Mutational analysis of a minibinder against a ComF family protein

The target was a ComF family protein from an Acidimicrobiia bacterium.

Target sequence: MVGGALVVRGAFAHIGMAKRLVHDLKYRGLVGRVTALAPTMATNLPADAAVLVPVPRSVVRRLQLGIDPGLELALAVSGLTGLPVGRDLAPPLWRARHAGKGRDRRAPVRFTARRPSRSGTVIVDDVVTTGATLVAAHRALGPGVIGAITATSAGV

Starting minibinder: MSKEELLKEGKKVYKEEIKETKDKEEKENLKNIELKVSKDGNLQLILKSEKDIKAAVQLMVRLLKVGLPSEFVI

Modelled complex:
């Protein structure tokens, strides 16, 4: 466990229009969908937020879509709030054993931080489900992280 | 809505979620969650461990559906 509490807020339930907007962003590369999501995400920022750090997509997904949903959401929130965006998490490295194996195999989510977390770091991602991605990002970034915001929360 | 009323409504949803959850382990994870209202007036789900996050997200979704935005804390 890294020090400091992590407060996680999702802007919308992952249903209906919010689900479709996130799907369009993630799988169809429709970057403009962030304009419907970002305002509510911005209202969820903690008062002492100082820098937005997006959760990166794997190299494979980024090459397939040409966009990074976490980065695009962070940039949209930045435009509304004036907070800087730091690409402080390196994209997940290639995981040949997992990527080339059957669908029943899964690797743990791991990130490498490019720098120690700045005070007031808020993690930005598109969807929270099990929390594995956010926990991994928090662990990699360290104690400067004060919260995480997502566009949606998806009960599984 | 007062902080007291928010907590009361949040606890109502929490009890229903526990009641409707069939999986024994998920039900126990839900029971680990403490509900409170923050100084800022936010409904908070206080978790004991990372294993409780899935249950917390499920509860957050249910809360959002009835107009009770919430956050979880680990």
């Amino acid at each position: 466990m890294v020090g400091g509490a992590l407060v996680v807020r999702g802007a919308f339930a992952h249903i209906g229009m919010a689900k479709r907007l996130v799907h369009d962003l993630k799988y169809r590369g429709l970057v403009g969908r962030v304009t419907a999501l970002a305002p509510t995400m911005a209202t969820n920022l903690p008062a002492d937020a100082a820098v937005l750090v997006p959760v990166p997509r794997s190299v494979v997904r980024r090459l397939q879509l040409g966009i990074d949903p976490g980065l695009e959401l962070a940039l949209a929130v930045s435009g509304l709030t004036g907070l800087p965006v730091g690409r402080d998490l390196a994209p997940p490295l290639w995981r040949a054993r997992h990527a080339g194996k059957g669908r029943d195999r899964r690797a743990p989510v791991r990130f490498t931080a490019r720098r120690p977390s700045r005070s007031g770091t808020v993690i930005v991602d598109d969807v929270v489900t099990t929390g594995a991605t956010l926990v991994a990002a928090h662990r990699a970034l360290g104690p400067g992280v004060i919260g995480a915001i997502t566009a949606t929360s998806a009960g599984v | 809505m007062s902080k007291e009323e928010l907590l009361k409504e949040g606890k109502k949803v929490y009890k229903e979620e526990i009641k409707e959850t069939k999986d024994k382990e998920e039900k126990e994870n839900l029971k680990n969650i403490e509900l409170k209202v923050s100084k800022d007036g936010n409904l908070q789900l206080i978790l004991k461990s990372e294993k409780d996050i899935k249950a917390a997200v499920q509860l957050m979704v249910r809360l959002l559906k009835v107009g009770l935005p919430s956050e979880f804390v680990i």

All structures and effects on binding described here were computed, and none was tested by experiment.

1. V61H probably improved binding. In the binder's third helix, V61 had rested against target S153 and A154. Histidine kept A154, reached target A13, H14 and G155, and hydrogen-bonded to the backbone of S153 and G155. Binder V57 and M60 also engaged S153, while E50 and I53 lost nonpolar contacts. The imidazole appeared to suit a site with available backbone groups, and the variant became the parent, the design on which the next mutation was made.

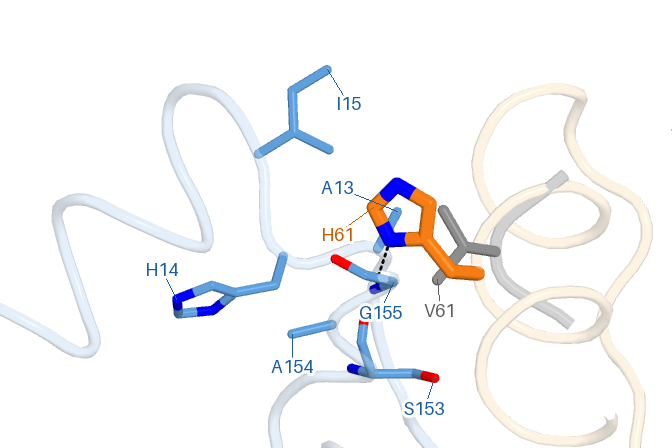
V61H near target A13, H14, S153 and G155, with the old side chain in gray, the new one in orange and target residues in blue. Only one of the repeated predictions is pictured each time, with dashes for its possible hydrogen bonds; the text follows the consensus of the predictions, so the two can differ.

2. With V57L, predicted binding fell steeply. One helical turn from H61, the parent's valine lay against target V128 and T129 and formed a backbone hydrogen bond to S153. The leucine variant could not be placed reliably on the target, perhaps because the longer side chain did not fit. Valine was retained.

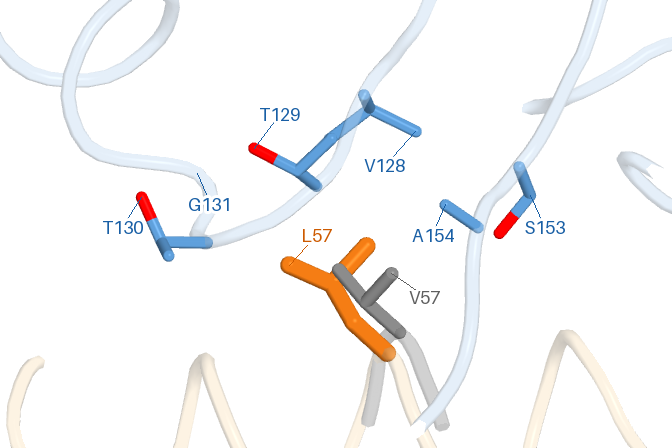
V57L near target V128, T129 and S153.

3. Between V57A and the parent, the modeled advantage lay heavily with the parent. Again no dependable complex emerged. Alanine presumably left a gap against target V128 and T129, and since both a larger and a smaller residue had fared badly, the site seemed closely matched to valine.

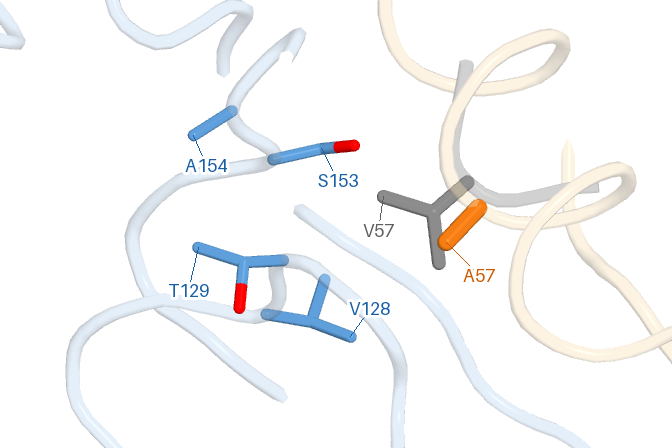
V57A beside target V128, T129 and S153.

4. Introduced at the binder's C-terminus, I74V was a predicted improvement. Both residues in this third-strand position formed a backbone hydrogen bond with target L6, but valine gave up isoleucine's side-chain contact with it. Elsewhere, binder H61 gained packing against target S153. The shorter residue may have let the binder settle differently, although the local contacts did not explain the gain. The variant became the parent.

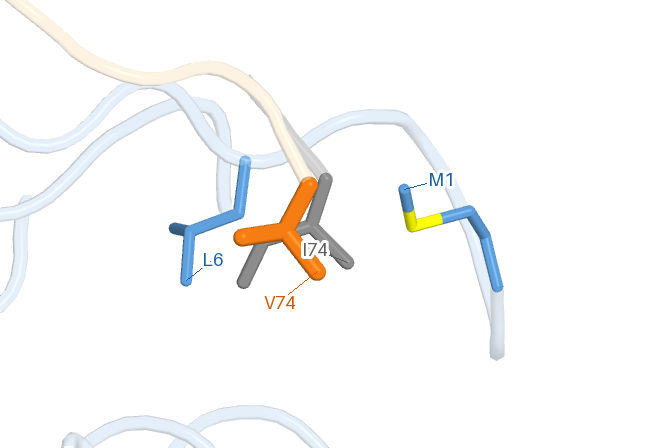
I74V with target M1 and L6.

5. The H61V variant was expected to bind much less strongly than the parent. Reverting to valine removed contacts with target A13, H14, A154 and G155, along with the hydrogen bond to S153, leaving only packing against S153. Binder V57 lost its own hydrogen bond, and renewed contacts from I53 to target T130 and G131 evidently did not compensate. Histidine was kept, its apparent value supported in both directions.

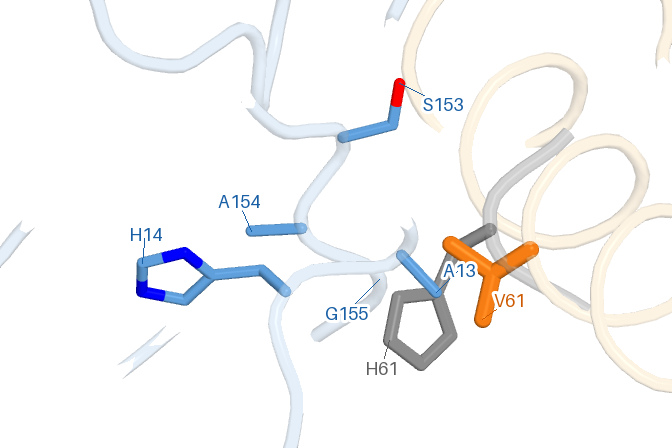
H61V among target A13, H14, S153, A154 and G155.

6. L64F probably impaired binding severely. The parent's leucine, further along the third helix, nestled against target F12 and A13, whereas the phenylalanine variant had no trustworthy binding mode. A rigid ring may have been too bulky for this stretch of target loop, and leucine remained.

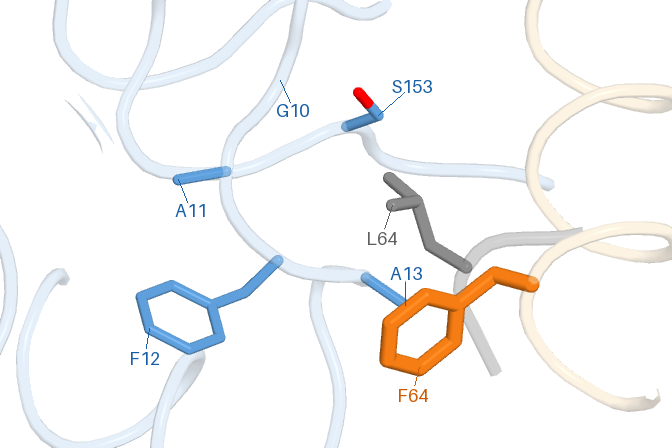
L64F near target G10, A11, F12 and A13.

7. With Q58K, computed binding stayed about level. The third-helix glutamine only grazed target G155 and V156. Lysine made firmer contact with G155, while binder K54 lost its contact with V156. The position seemed peripheral enough to accept a positive charge without benefit, and the parent was unchanged.

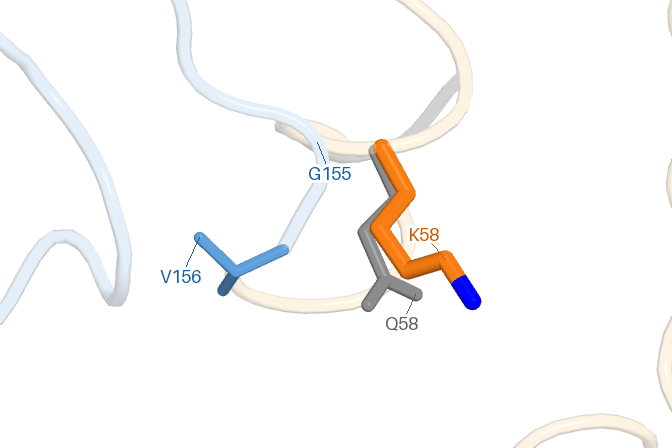
Q58K beside target G155 and V156.

8. The comparison of F72W with the parent favored the parent in the predictions. In the third strand, tryptophan preserved both the backbone hydrogen bond and the side-chain contact with target V8. However, binder H61 lost packing against target S153, and binder K65 drew away from target A13. The larger ring may have shifted the helix slightly, and it was not adopted.

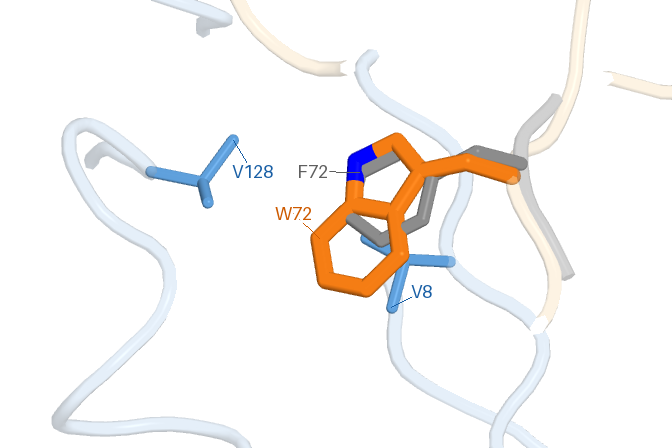
F72W with target V8 and V128.

9. F72L was a major setback for modeled binding. Leucine also kept both interactions with target V8, and binder I53 even gained contact with target G131, so the contacts did not account for the loss. Taken with the tryptophan result, it suggested that the size and shape of phenylalanine mattered beyond hydrophobicity alone. F72 was retained.

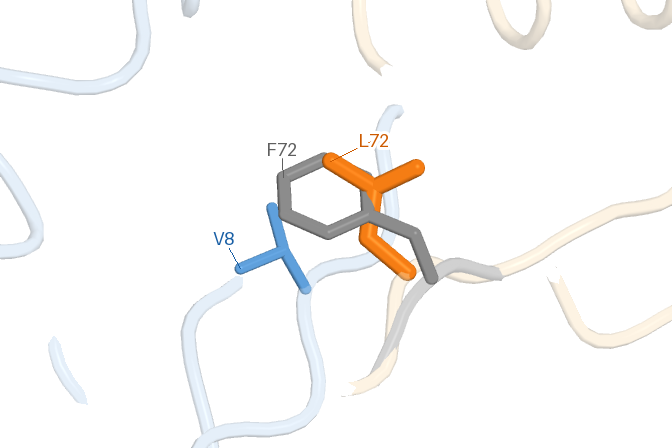
F72L next to target V8.

10. The S70A variant was predicted to bind more strongly than the parent. Serine, in the third strand, only brushed target R9, and alanine was similarly marginal to R9 and G10. Elsewhere, binder loop residue D40 formed a salt bridge with R9, while binder K65 lost contact with target A13. The benefit was therefore likely indirect, perhaps through a small adjustment around the arginine. S70A was carried forward.

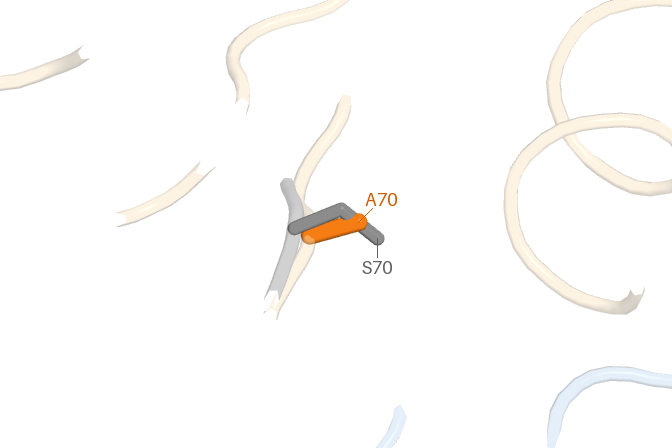
S70A, with no target residue close enough to be drawn.

11. E71K probably weakened binding greatly. The parent's third-strand glutamate lay against target V7 and R9 and formed a salt bridge with R9. With lysine, the position of the binder became uncertain. Charge reversal would have replaced that attraction with repulsion, a plausible cause of the result, and glutamate was kept.

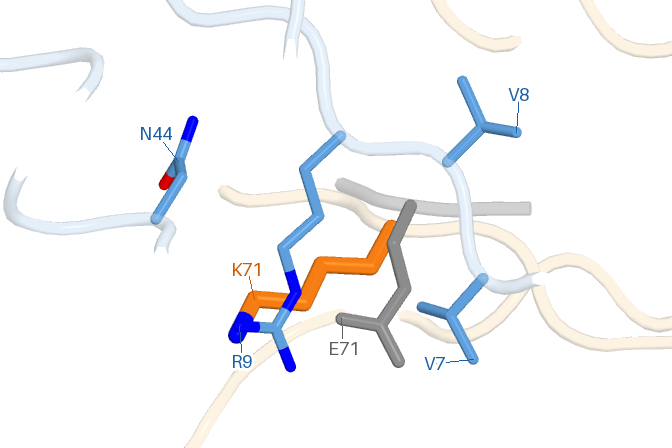
The E71K variant superimposed on the earlier design's pose, with target V7, V8, R9 and N44.

12. With A70F, expected binding dropped sharply. Alanine had only fleeting contact with target R9 and G10, and the phenylalanine variant yielded no convincing complex. Those sparse contacts offered little explanation, though a large ring might have disturbed the strand or its neighbors in the binder. Alanine stayed.

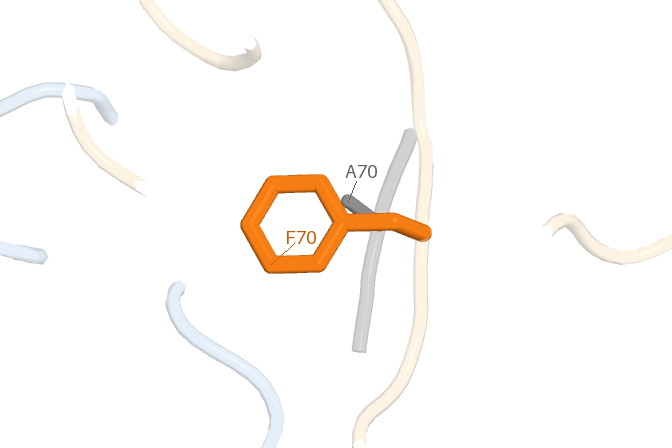
The A70F variant superimposed on the earlier design's pose, with no target residue near enough to show.

13. Set against the parent, N42F held the predicted advantage. Asparagine, in the binder's second strand, had scarcely reached target R9, whereas phenylalanine lay against both R9 and target N44. An aromatic face can cover an arginine side chain and interact favorably with its charge, which may have outweighed the lost contact between binder K65 and target I15. The variant became the parent.

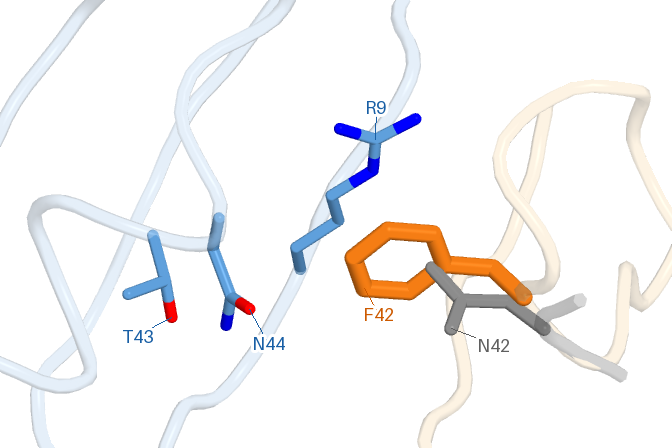
N42F with target R9, T43 and N44.

14. F42A was a setback for computed binding. Alanine maintained no contact with the target, giving up both R9 and N44. This suggested that the preceding gain had come from adding the ring rather than simply removing asparagine, and F42 was retained.

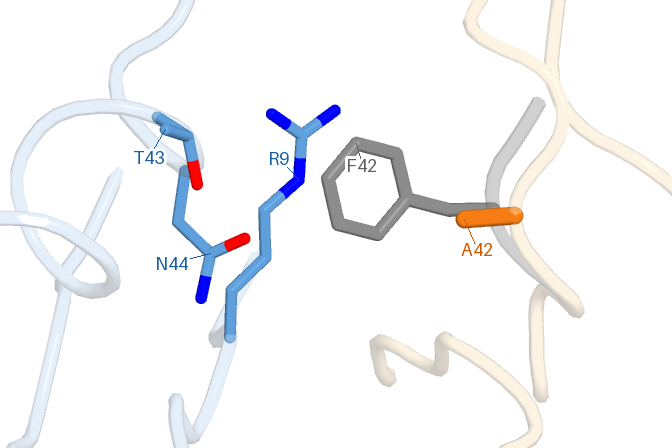
F42A near target R9, T43 and N44.

15. The K65L variant was expected to bind about as strongly as the parent. Lysine, in the third helix, was by now only loosely associated with target A13 and I15. Leucine made steady contact with A13, but a nonpolar contact at this apparent edge of the interface seemed to add little. The mutation was not carried forward.

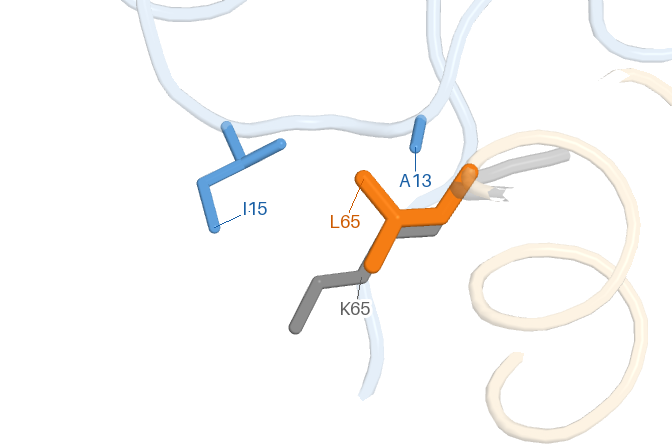
K65L beside target A13 and I15.

16. V73N probably impaired binding. The third-strand valine had leaned on target V7, whereas asparagine only skimmed L6 and V7, and binder E50 lost contact with target V135. A polar amide was likely a poor partner for this hydrophobic surface, and asparagine also favors strands less than valine does. The parent was kept.

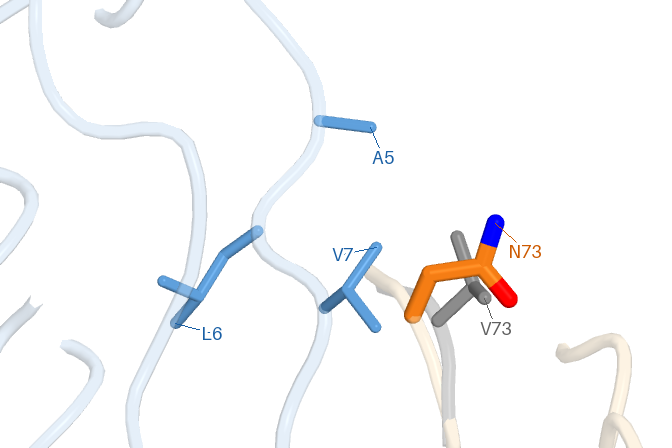
V73N with target A5, L6 and V7.

17. With Q58E, predicted binding was essentially unchanged. Glutamate kept the contact with target G155 and added V156, while binder F72 reached target V128. Neutral, positive and negative side chains had now performed alike, suggesting that charge mattered little at position 58. Glutamine remained.

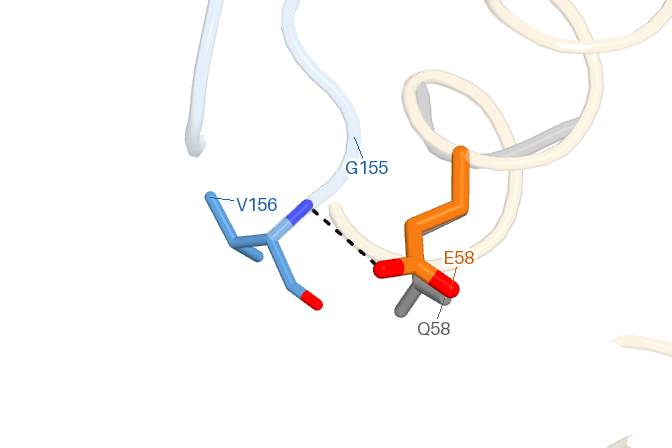
Q58E beside target G155 and V156.

18. V73M and the parent tied in modeled binding. Methionine preserved the contact with target V7 and extended to A5, while binder V74 lost a side-chain contact with target L6 that was present in the parent. Together with V73N, this implied that position 73 preferred a nonpolar residue but tolerated different shapes. Valine was retained.

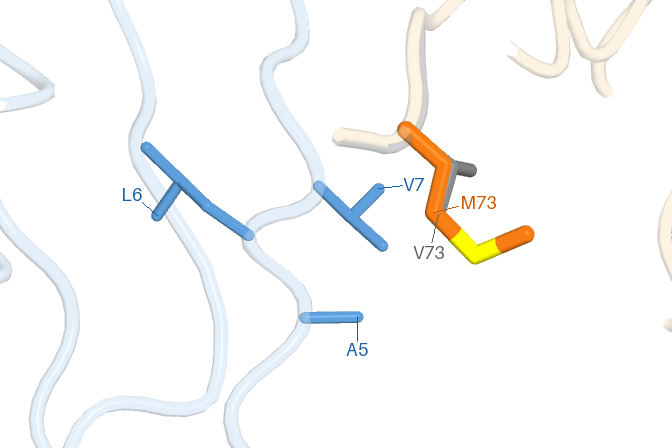
V73M with target A5, L6 and V7.

The best design overall was the parent established in step 13, carrying N42F/V61H/S70A/I74V. It was predicted to bind far better than the starting design, with a confidently modeled interface.

Final sequence: MSKEELLKEGKKVYKEEIKETKDKEEKENLKNIELKVSKDGFLQLILKSEKDIKAAVQLMHRLLKVGLPAEFVV

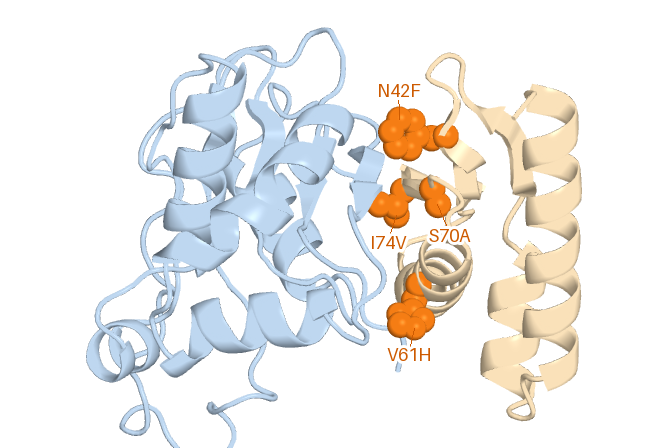
The final complex, with the target in pale blue, the binder in pale orange and the side chains that differ from the start as orange spheres.

The predictions favored a binder that engaged this target with both a helix and a strand. The helix needed close-fitting side chains: valine at 57 against target V128 and T129, histidine at 61 between the target's A13–H14 and S153–G155 loops, hydrogen-bonding to their backbone, and leucine at 64 against target G10–A13. Binder E50 also formed a salt bridge with target R139, although it was never varied. Positions 58 and 65 tolerated the substitutions tried.

The strand paired with the backbone of target V8 and L6 through binder positions 72 and 74. The models preferred phenylalanine at 72, a nonpolar residue at 73, valine over isoleucine at 74 and alanine at 70. Target R9 was best served by the acidic binder residues D40 and E71 together with an aromatic ring at 42. The changes to avoid, according to the predictions, were resizing V57 or F72, returning to valine at 61, placing a bulky ring at 64 or 70, reversing the charge at 71, removing the ring at 42 and putting a polar amide at 73.